The target is a RadC-like JAB domain-containing protein from Stakelama, possibly a single domain of it: MQPTLRACNDVRMIALAGIVPDPGTLPHFFAPLARARKELAVFAYRNRRGMLIGLRHCHGGLDETILPLRSVVRDALALNAASIMIAHNHPSGMSQPSKADCETTRLIARTLRPIGLWLADHWVVGREDSSSFLALGLL

The starting binder is an antibody Fv: VH: QVQLVQSGAEVKKPGASVKVSCKASGYTFTDYAIHWVRQAPGQGLEWMGWILPFLGFTNFAQIFQGRVTLTRDTSISTAYMDLNRLKSDDTAVYYCARFYYTESGRRSLFMDVWGAGTTVTVSS VL: DIQMTQSPSSLSASVGDRVTITCQASQDIDSDLNWYQQQPGKAPKLLIYDASTLQTGVPSRFSGSGSGTDFTFTISSLQPEDIGTYYCQQYENGYTFGGGTKLEIK

Computed backbone of the complex, before any changes:
């Protein structure tokens, strides 16, 4: 199944100056996703120093929204990003990656790498805790 | 006619808290960051933090960590800044500003629309 | 963090004078610099973004130049309504304002 650009184009990409610290301090930053009633995905664009320089919200989650790789590539090129961070929630509040999450994450990583843009991590944000794909060895 | 309308002046005692509102009109509220900047009497501009209204993501200047909370109500296009444990040197005019990103040409980021400011006076 | 050093801190000039204000960044910020004007009792107003691009509706007597670490703001012929404080602001990394330059009319 090829990626589509559904839901993700509903929300404008917001560019930022690089002020947010390294992703290792991000658990609190992504916390608003834990309270979302719908499945949402967030793409955080990072410069070479790992600082947040842009952010895009996507409705519909990973199962309904094949991540909109065309839009992600466009954003990254416009921002001169070096890497991305993905975060999403499950309406259930569970933080465990699904099989679909793993498949989609691997597709994103493979698609972005040839253009010099790497996937730094993927967080699944739950009500009680969050899971890192990197920490789980799923990248 | 993009416009940011701020709440009225506040007088507070040390140790209290204050909540300043910033109502946006003339644009899609969730499409732009709102920044908060303050200015003490006779002093320069000091960046406090920003909020992304769609989901409420925030970031703050280090000196305000733990004392400032930024929130919003998207149903009424309003951003809020709460500052607690007020001290006399928190006396200032507090501004909200819309942060704009140019999508064509060179990436440019600026505060294109400012509120008129809210004076907060903290006196013992 | 990127620090912005603005000079002079204040100046006084006559109507018709050429006024120059400088801003120096502690590291290379390319052209990621804005200039704001704050008239007495008012909110700041954007005049120039991207170091040299004039915002819509800003008079052509205002200009900006520079890249890297050294930036200049110029008023070619000072007018009475130009009284106020002028601030540079970088956005390469963070949102740092310069200390401001208070401009008075003789």
């Amino acid at each position: 199944m090829q990626p589509t650009l559904r839901a993700c184009n509903d929300v404008r990409m917001i560019a930022l100056a690089g002020i947010v610290p390294d992703p290792g301090t991000l658990p609190h930053f992504f916390a608003p996703l834990a309270r979302a009633r719908k499945e949402l995905a967030v793409f955080a664009y990072r410069n070479r120093r790992g600082m947040l320089i842009g952010l895009r919200h996507c409705h519909g989650g990973l199962d309904e929204t094949i991540l909109p790789l065309r839009s992600v590539v466009r954003d990254a090129l416009a921002l001169n990003a070096a890497s991305i961070m993905i975060a999403h929630n499950h309406p259930s509040g569970m933080s465990q990656p699904s099989k679909a999450d793993c498949e989609t994450t691997r597709l994103i990583a493979r698609t972005l790498r040839p253009i010099g843009l790497w996937l730094a991590d993927h967080w699944v944000v739950g009500r009680e805790d969050s899971s890192s794909f990197l920490a789980l060895g799923l990248l | 006619q993009v416009q940011l309308v701020q709440s009225g002046a506040e007088v507070k005692k040390p140790g209290a808290s204050v909540k300043v509102s910033c109502k946006a009109s003339g644009y899609t509220f969730t499409d732009y960051a709102i920044h908060w900047v303050r200015q003490a009497p006779g002093q320069g501009l000091e960046w406090m933090g920003w909020i992304l209204p769609f989901l409420g993501f925030t970031n703050f200047a280090q000196i305000f960590q733990g004392r400032v909370t930024l929130t919003r109500d998207t149903s009424i296009s309003t951003a809020y800044m709460d500052l607690n444990r007020l001290k006399s040197d928190d006396t200032a005019v507090y501004y909200c500003a819309r942060f704009y990103y140019t999508e064509s040409g060179r990436r440019s980021l600026f505060m294109d629309v400012w509120g008129a400011g809210t004076t907060v006076t903290v006196s013992s | 963090d990127i620090q912005m050093t603005q000079s002079p801190s204040s100046l006084s000039a006559s109507v018709g004078d050429r006024v120059t204000i400088t801003c120096q960044a502690s590291q290379d910020i390319d052209s990621d610099l804005n200039w704001y004007q704050q008239q007495p009792g008012k909110a700041p107003k954007l005049l120039i973004y991207d170091a040299s691009t004039l915002q819509t509706g800003v008079p052509s007597r205002f200009s900006g130049s520079g890249s890297g670490t050294d930036f200049t703001f110029t008023i070619s012929s000072l007018q009475p309504e130009d009284i106020g404080t002028y601030y540079c602001q970088q956005y390469e990394n963070g949102y740092t304002f310069g200390g401001g330059t208070k401009l008075e009319i003789k």

The site centres on a target loop running from V11 to V20. It also takes in helix residues F29, F30, P32 and L79, strand residues V42, M51, I53, L55 and H57, and loop residues L40, R49 and H59. At the start, CDR-H3 and CDR-L3 lie along the central loop, while CDR-H2 reaches toward the helix around F29 and the neighbouring strands.

Numbering is sequential along each chain. Antibody residues carry VH or VL, and unprefixed residues belong to the target. Every structure and binding effect here is predicted, and nothing has been measured. Each step mutates the incumbent, the best design so far, and is compared with it.

## Step 1: VH 57 and VL 94

What do VH F57W and VL G94S do?

Result: The pair is expected to reduce affinity sharply, and the complex cannot be modelled reliably. In the incumbent, VH F57 nestles among F29, F30, P32, V42, L55 and H57, while VL G94 only grazes A17 to I19. Tryptophan may be too large for that mostly hydrophobic pocket, though the serine could contribute.

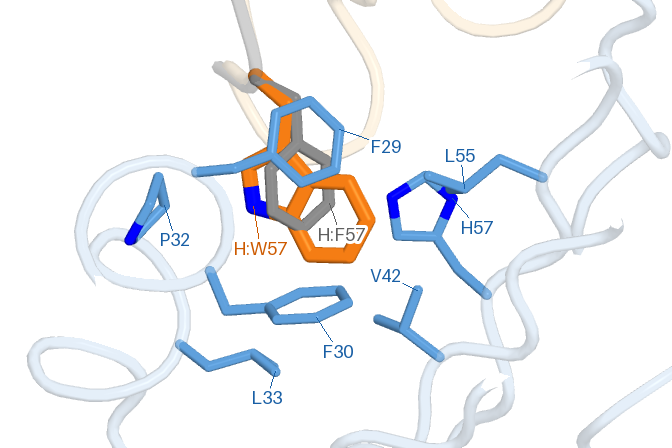
VH F57W overlaid on the earlier pose near F29, F30 and P32, with the old side chain gray, the new one orange and target residues blue. These views use one predicted model apiece and draw its polar contacts as dashes; a bond that most other predictions lack is treated as absent in the text.

## Step 2: VH 55 and 57

How do VH L55I and VH F57I fare?

Result: A large reduction in affinity is expected, again without a dependable pose. VH L55 normally rests against L40 and H57, beside the pocket holding VH F57. Both replacements are hydrophobic, so the trouble may be shape: isoleucine branches near the backbone and lacks a ring's flat face.

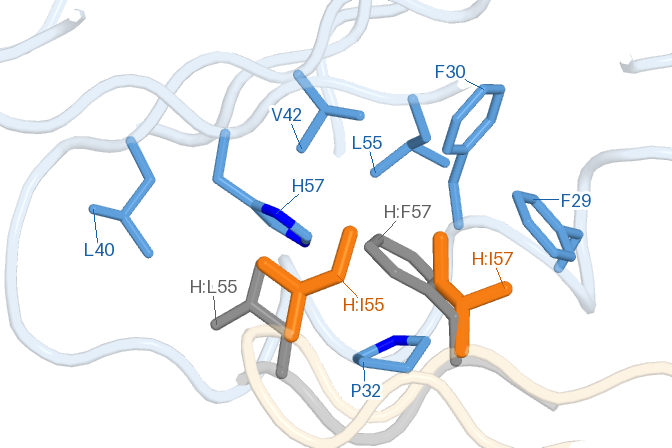
VH F57I and VH L55I overlaid on the earlier pose, near F29, L40 and H57.

## Step 3: VH 54 and VL 93

What follows from VH F54E with VL N93Q?

Result: These mutations are expected to enhance affinity, and both enter the incumbent. VH F54 lay against V11, H57 and H59, whereas the glutamate touches H57 and hydrogen-bonds to it. VL N93 skimmed G18, I19 and R49, and the longer glutamine reaches M51. A polar partner for histidine and the extra reach could each help.

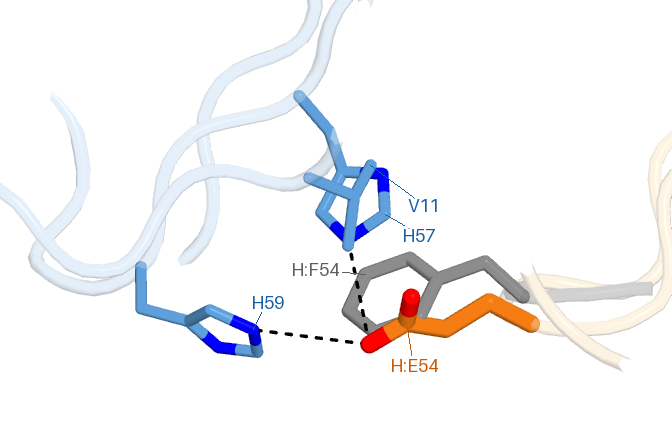
VH F54E beside V11, H57 and H59.

## Step 4: VH 55 and 107

What about VH L55I together with VH R107Y?

Result: This combination is expected to reduce affinity. The isoleucine keeps L40 and H57 and adds P32 and L33. The tyrosine keeps L79 and adds M13, A15 and A78, but forfeits the arginine's hydrogen bond to the L16 backbone. VH E54 also loses its bond to H57. The added packing, and a new backbone bond between VH D31 and R12, apparently fail to compensate.

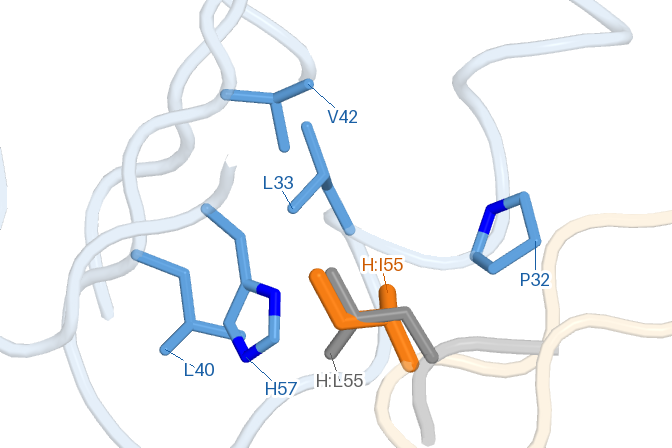
VH L55I among P32, L33, L40 and H57.

## Step 5: VH 55 and 57

What happens with VH L55E and VH F57L?

Result: Affinity is expected to fall steeply, and no trustworthy pose emerges. Glutamate puts a charge where leucine met L40 and H57, while the new leucine offers F29, F30, P32 and V42 less surface than the ring did. Either could be costly.

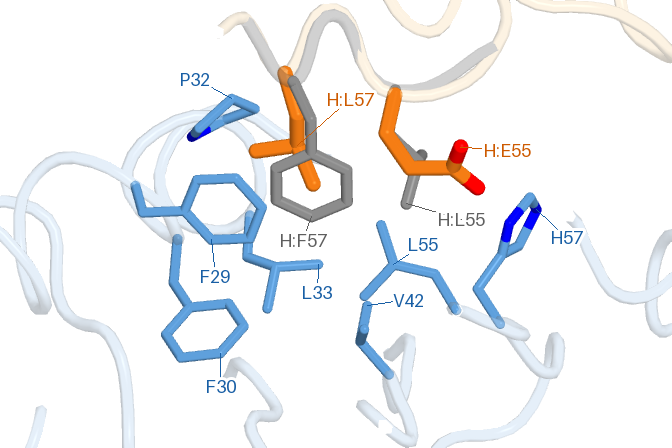
VH F57L and VH L55E overlaid on the earlier pose, near F29, V42 and H57.

## Step 6: VH 56 and 109

How does the design respond to VH G56S and VH L109V?

Result: The mutations are expected to reduce affinity. Serine at VH 56 only brushes P32, as glycine did. VH L109 lay firmly along A15, L16 and A17, which the shorter valine hardly reaches. VH F99 picks up L16, but lost coverage of the loop is a plausible cause.

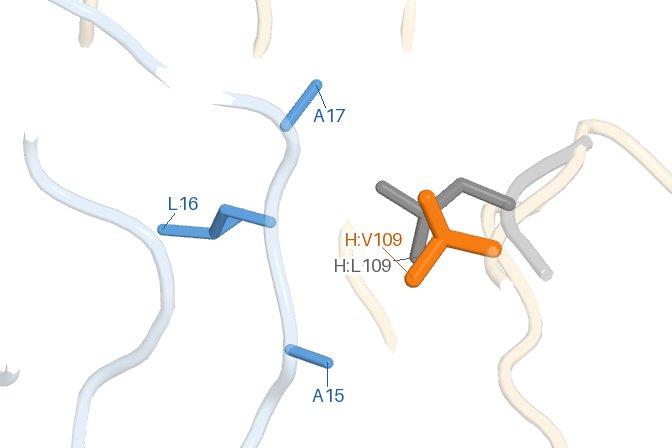
VH L109V alongside A15, L16 and A17.

## Step 7: VH 54 and VL 93

Where do VH E54I and VL Q93H lead?

Result: They are expected to reduce affinity greatly. The isoleucine still touches H57 but cannot hydrogen-bond to it, and VH L52 loses the target's L55. Yet the histidine keeps M51 and bonds to R49, and VH W50 gains a bond to the A17 backbone. Losing the polar partner for H57 may matter, but the contacts do not explain so large a drop.

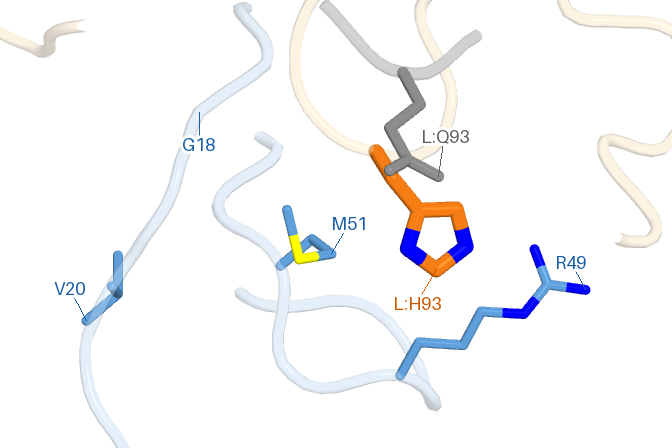
VL Q93H near R49 and M51.

## Step 8: VH 32 and 57

What is the effect of VH Y32L and VH F57T?

Result: Expected affinity drops heavily, with no credible model of the complex. The mutations remove the tyrosine lying against R12 and the phenylalanine in the F29 pocket. Small, polar threonine seems a poor filler for that pocket, although VH Y32L may share the blame.

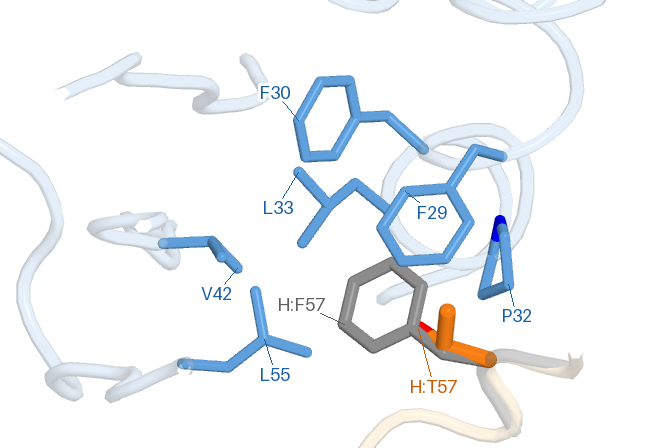
VH F57T overlaid on the earlier pose, near F29, F30, P32 and V42.

## Step 9: VH 31 and 55

What comes of VH D31Y with VH L55W?

Result: This pair is expected to reduce affinity severely, and its placement on the target is uncertain. VH D31 sat against R12, a natural neighbour for an acid, and VH L55 against L40 and H57. Two bulky rings may crowd these spots.

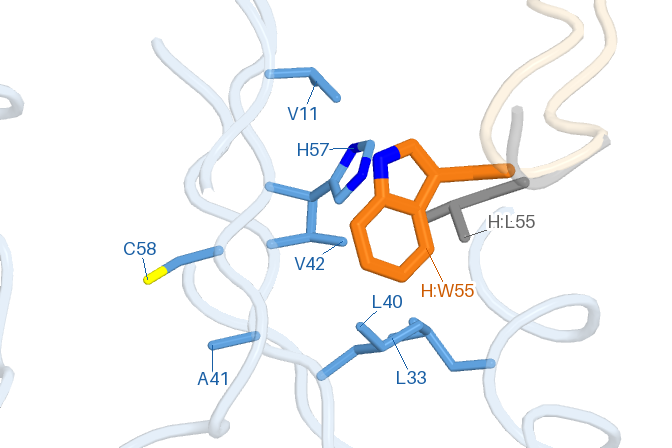
VH L55W overlaid on the earlier pose, near L40, V42 and H57.

## Step 10: VH 54 and 109

How do VH E54L and VH L109P perform?

Result: A major loss of affinity is expected, and the prediction settles on no reliable pose. Leucine cannot supply the glutamate's hydrogen bond to H57. Proline removes the leucine covering A15 to A17 and may also distort CDR-H3.

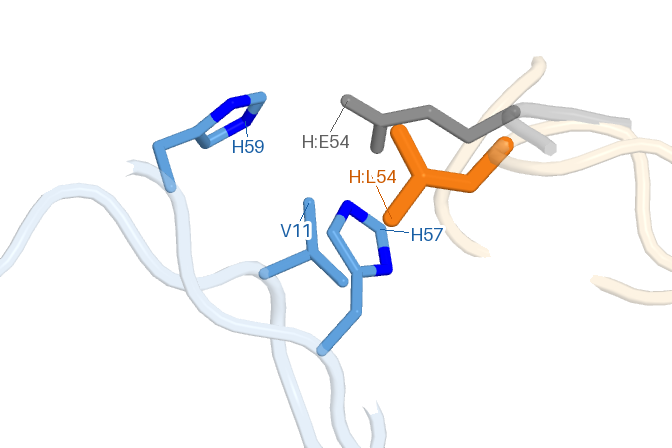
VH E54L overlaid on the earlier pose, near V11, H57 and H59.

## Step 11: VH 56 and VL 91

What do VH G56Q and VL Y91E bring?

Result: Together they are expected to reduce affinity substantially, leaving the pose unresolved. VH G56 only skims P32, and VL Y91 only skims A17 and G18, so direct contacts explain little. These residues may instead support the shapes of their own loops.

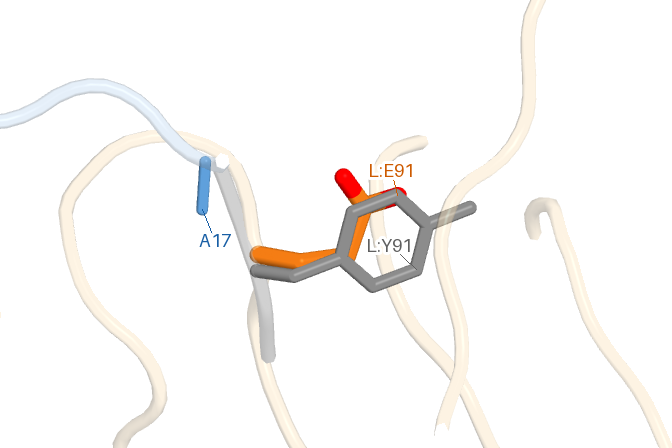
VL Y91E near A17.

## Step 12: VL 92 and 94

What changes with VL E92Y and VL G94N?

Result: The pair is expected to enhance affinity and is carried forward. Both positions keep their backbone-to-backbone hydrogen bonds with G18. At VL 92, tyrosine trades a salt bridge with R49 for a hydrogen bond, and also lies against R49 and M51. An aromatic face suits both arginine and methionine, making it the likelier contributor, though it is not tested alone.

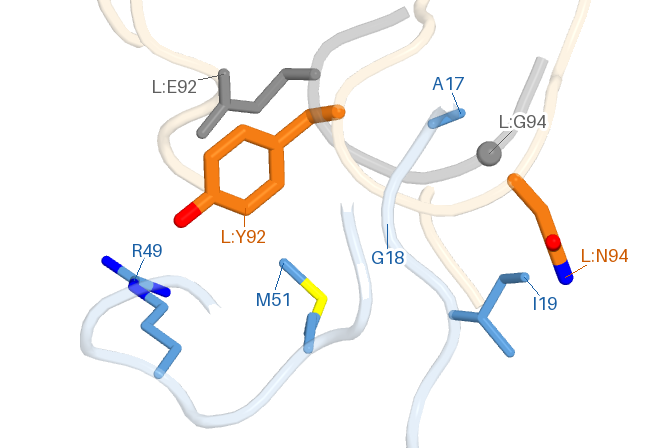
VL E92Y and VL G94N near G18, R49 and M51.

## Step 13: VH 31 and 109

What about VH D31G and VH L109K?

Result: These are expected to reduce affinity considerably, and no dependable complex is obtained. Glycine removes the side chain beside R12. Lysine brings a charge to the nonpolar stretch from A15 to A17, where it would probably lack a partner.

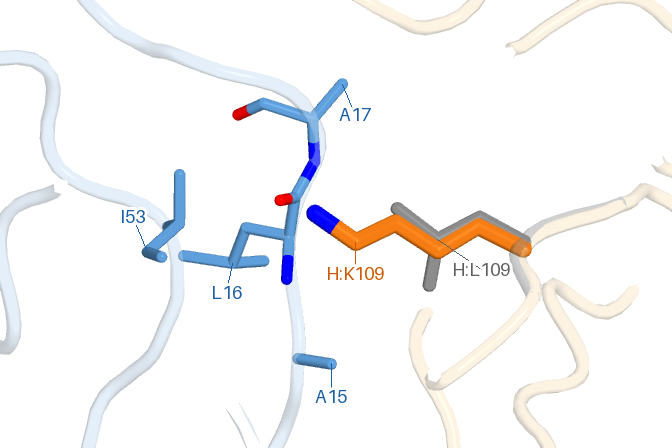
VH L109K overlaid on the earlier pose, near A15, L16, A17 and I53.

## Step 14: VH 31 and VL 94

How do VH D31S and VL N94Y compare with the incumbent?

Result: They are expected to reduce affinity. The serine replaces packing against R12 with a backbone hydrogen bond. The tyrosine keeps the G18 bond, touches I19 and bonds to the V20 backbone. However, VH L52 loses L16 and VH F57 loses the target's L55, so looser CDR-H2 packing or the missing acid may outweigh those gains.

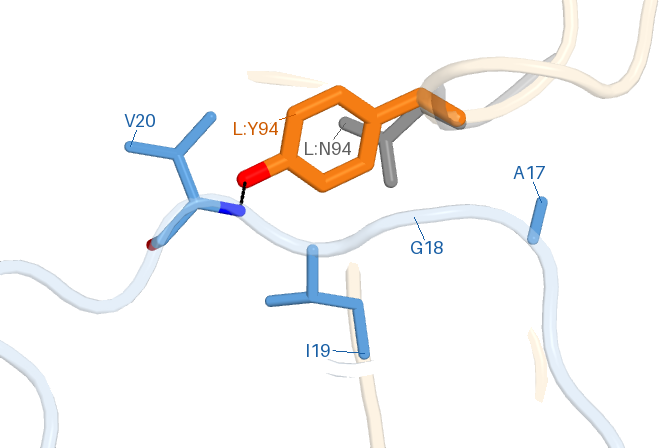
VL N94Y beside G18, I19 and V20.

## Step 15: VH 52 and 57

What happens with VH L52E and VH F57I?

Result: Affinity is expected to decline drastically, with no convincing pose. Glutamate places a charge where leucine met the hydrophobic I14 and L16, and isoleucine takes the ring out of the F29 pocket. Both changes plausibly weaken the nonpolar centre of the interface.

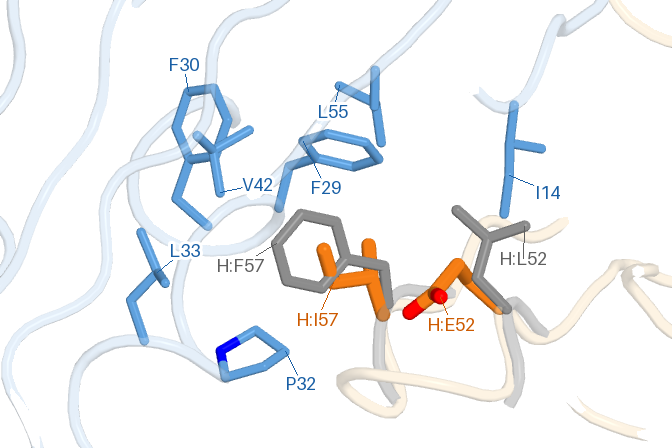
VH F57I and VH L52E overlaid on the earlier pose, near I14, F29 and F30.

## Step 16: VH 99 and 101

What do VH F99Q and VH Y101Q do?

Result: The two glutamines are expected to enhance affinity, and both join the incumbent. VH F99 scarcely reached A15, whereas glutamine hydrogen-bonds to its backbone. At VH 101, glutamine keeps the tyrosine's bond to the M13 backbone and exchanges packing along M13 to A15 for contact with R12. VH R107 also gains A15. Flexible amides seem well matched to this loop's available backbone groups.

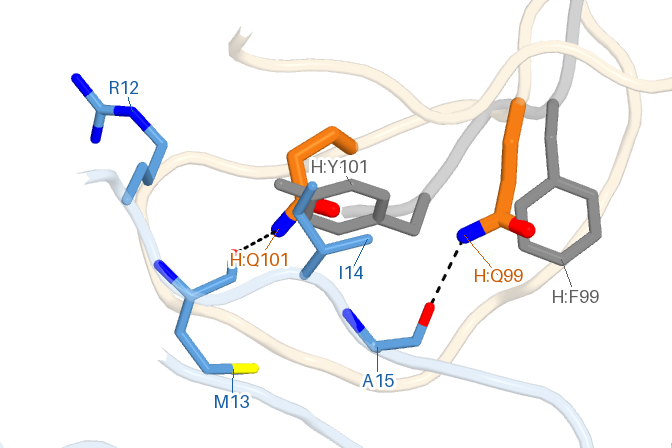
VH Y101Q and VH F99Q along R12, M13, I14 and A15.

## Step 17: VH 54 and VL 94

What follows from VH E54Q and VL N94H?

Result: Affinity is expected to stay about the same, so the incumbent stands. By now VH E54 hydrogen-bonds to H59, while the glutamine rests against H57 instead. Histidine at VL 94 preserves the backbone bond with G18. Unless the two effects cancel, neither the charge at VH 54 nor that H59 bond is essential.

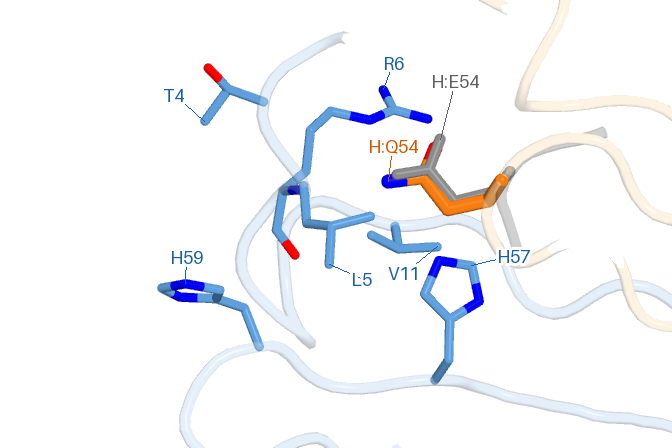
VH E54Q near V11, H57 and H59.

## What this target wants

The best design comes from step 16 and combines VH F54E, F99Q and Y101Q with VL E92Y, N93Q and G94N. It has a confidently modelled interface and is expected to bind far more strongly than the start.

Its sequence is: VH: QVQLVQSGAEVKKPGASVKVSCKASGYTFTDYAIHWVRQAPGQGLEWMGWILPELGFTNFAQIFQGRVTLTRDTSISTAYMDLNRLKSDDTAVYYCARQYQTESGRRSLFMDVWGAGTTVTVSS VL: DIQMTQSPSSLSASVGDRVTITCQASQDIDSDLNWYQQQPGKAPKLLIYDASTLQTGVPSRFSGSGSGTDFTFTISSLQPEDIGTYYCQQYYQNYTFGGGTKLEIK

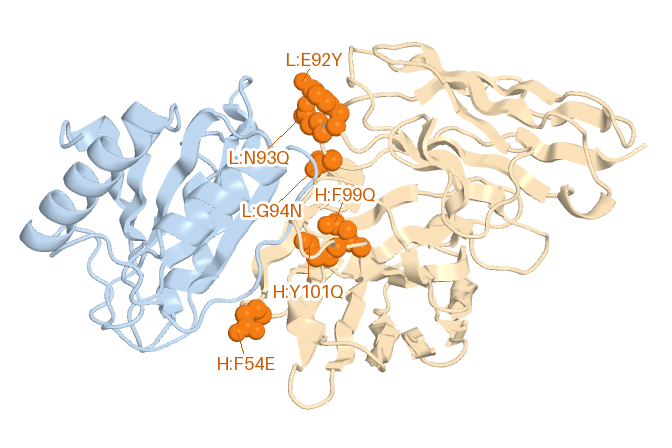
The final complex, with the target pale blue, the binder pale orange and side chains that differ from the start as orange spheres.

Because mutations came in pairs, preferences at single positions are inferences. The predictions favor a hydrophobic CDR-H2 anchor: VH F57 in the pocket of F29, F30, P32 and V42, supported by VH W50, L52 and L55. Every variant replacing VH F57 loses its reliable pose. VH 54, beside H57 and H59, appears to prefer polar glutamate or glutamine to a hydrophobic residue.

Along the central loop, the predictions favor hydrogen bonds to the target backbone, from VH Q101 to M13, VH Q99 to A15 and VH R107 to L16. They also favor keeping VH L109 over A15 to A17 and VH D31 beside R12. In CDR-L3, the preferred arrangement has the backbones of VL 92 and 94 bonded to G18, VL Y92 against R49 and M51, and VL Q93 reaching M51.

The predictions argue against charging or substantially resizing the hydrophobic anchors, and suggest caution with lightly contacting residues such as VH G56 and VL Y91. They also give little reward for extra contacts that come at the cost of existing hydrogen bonds or CDR-H2 packing.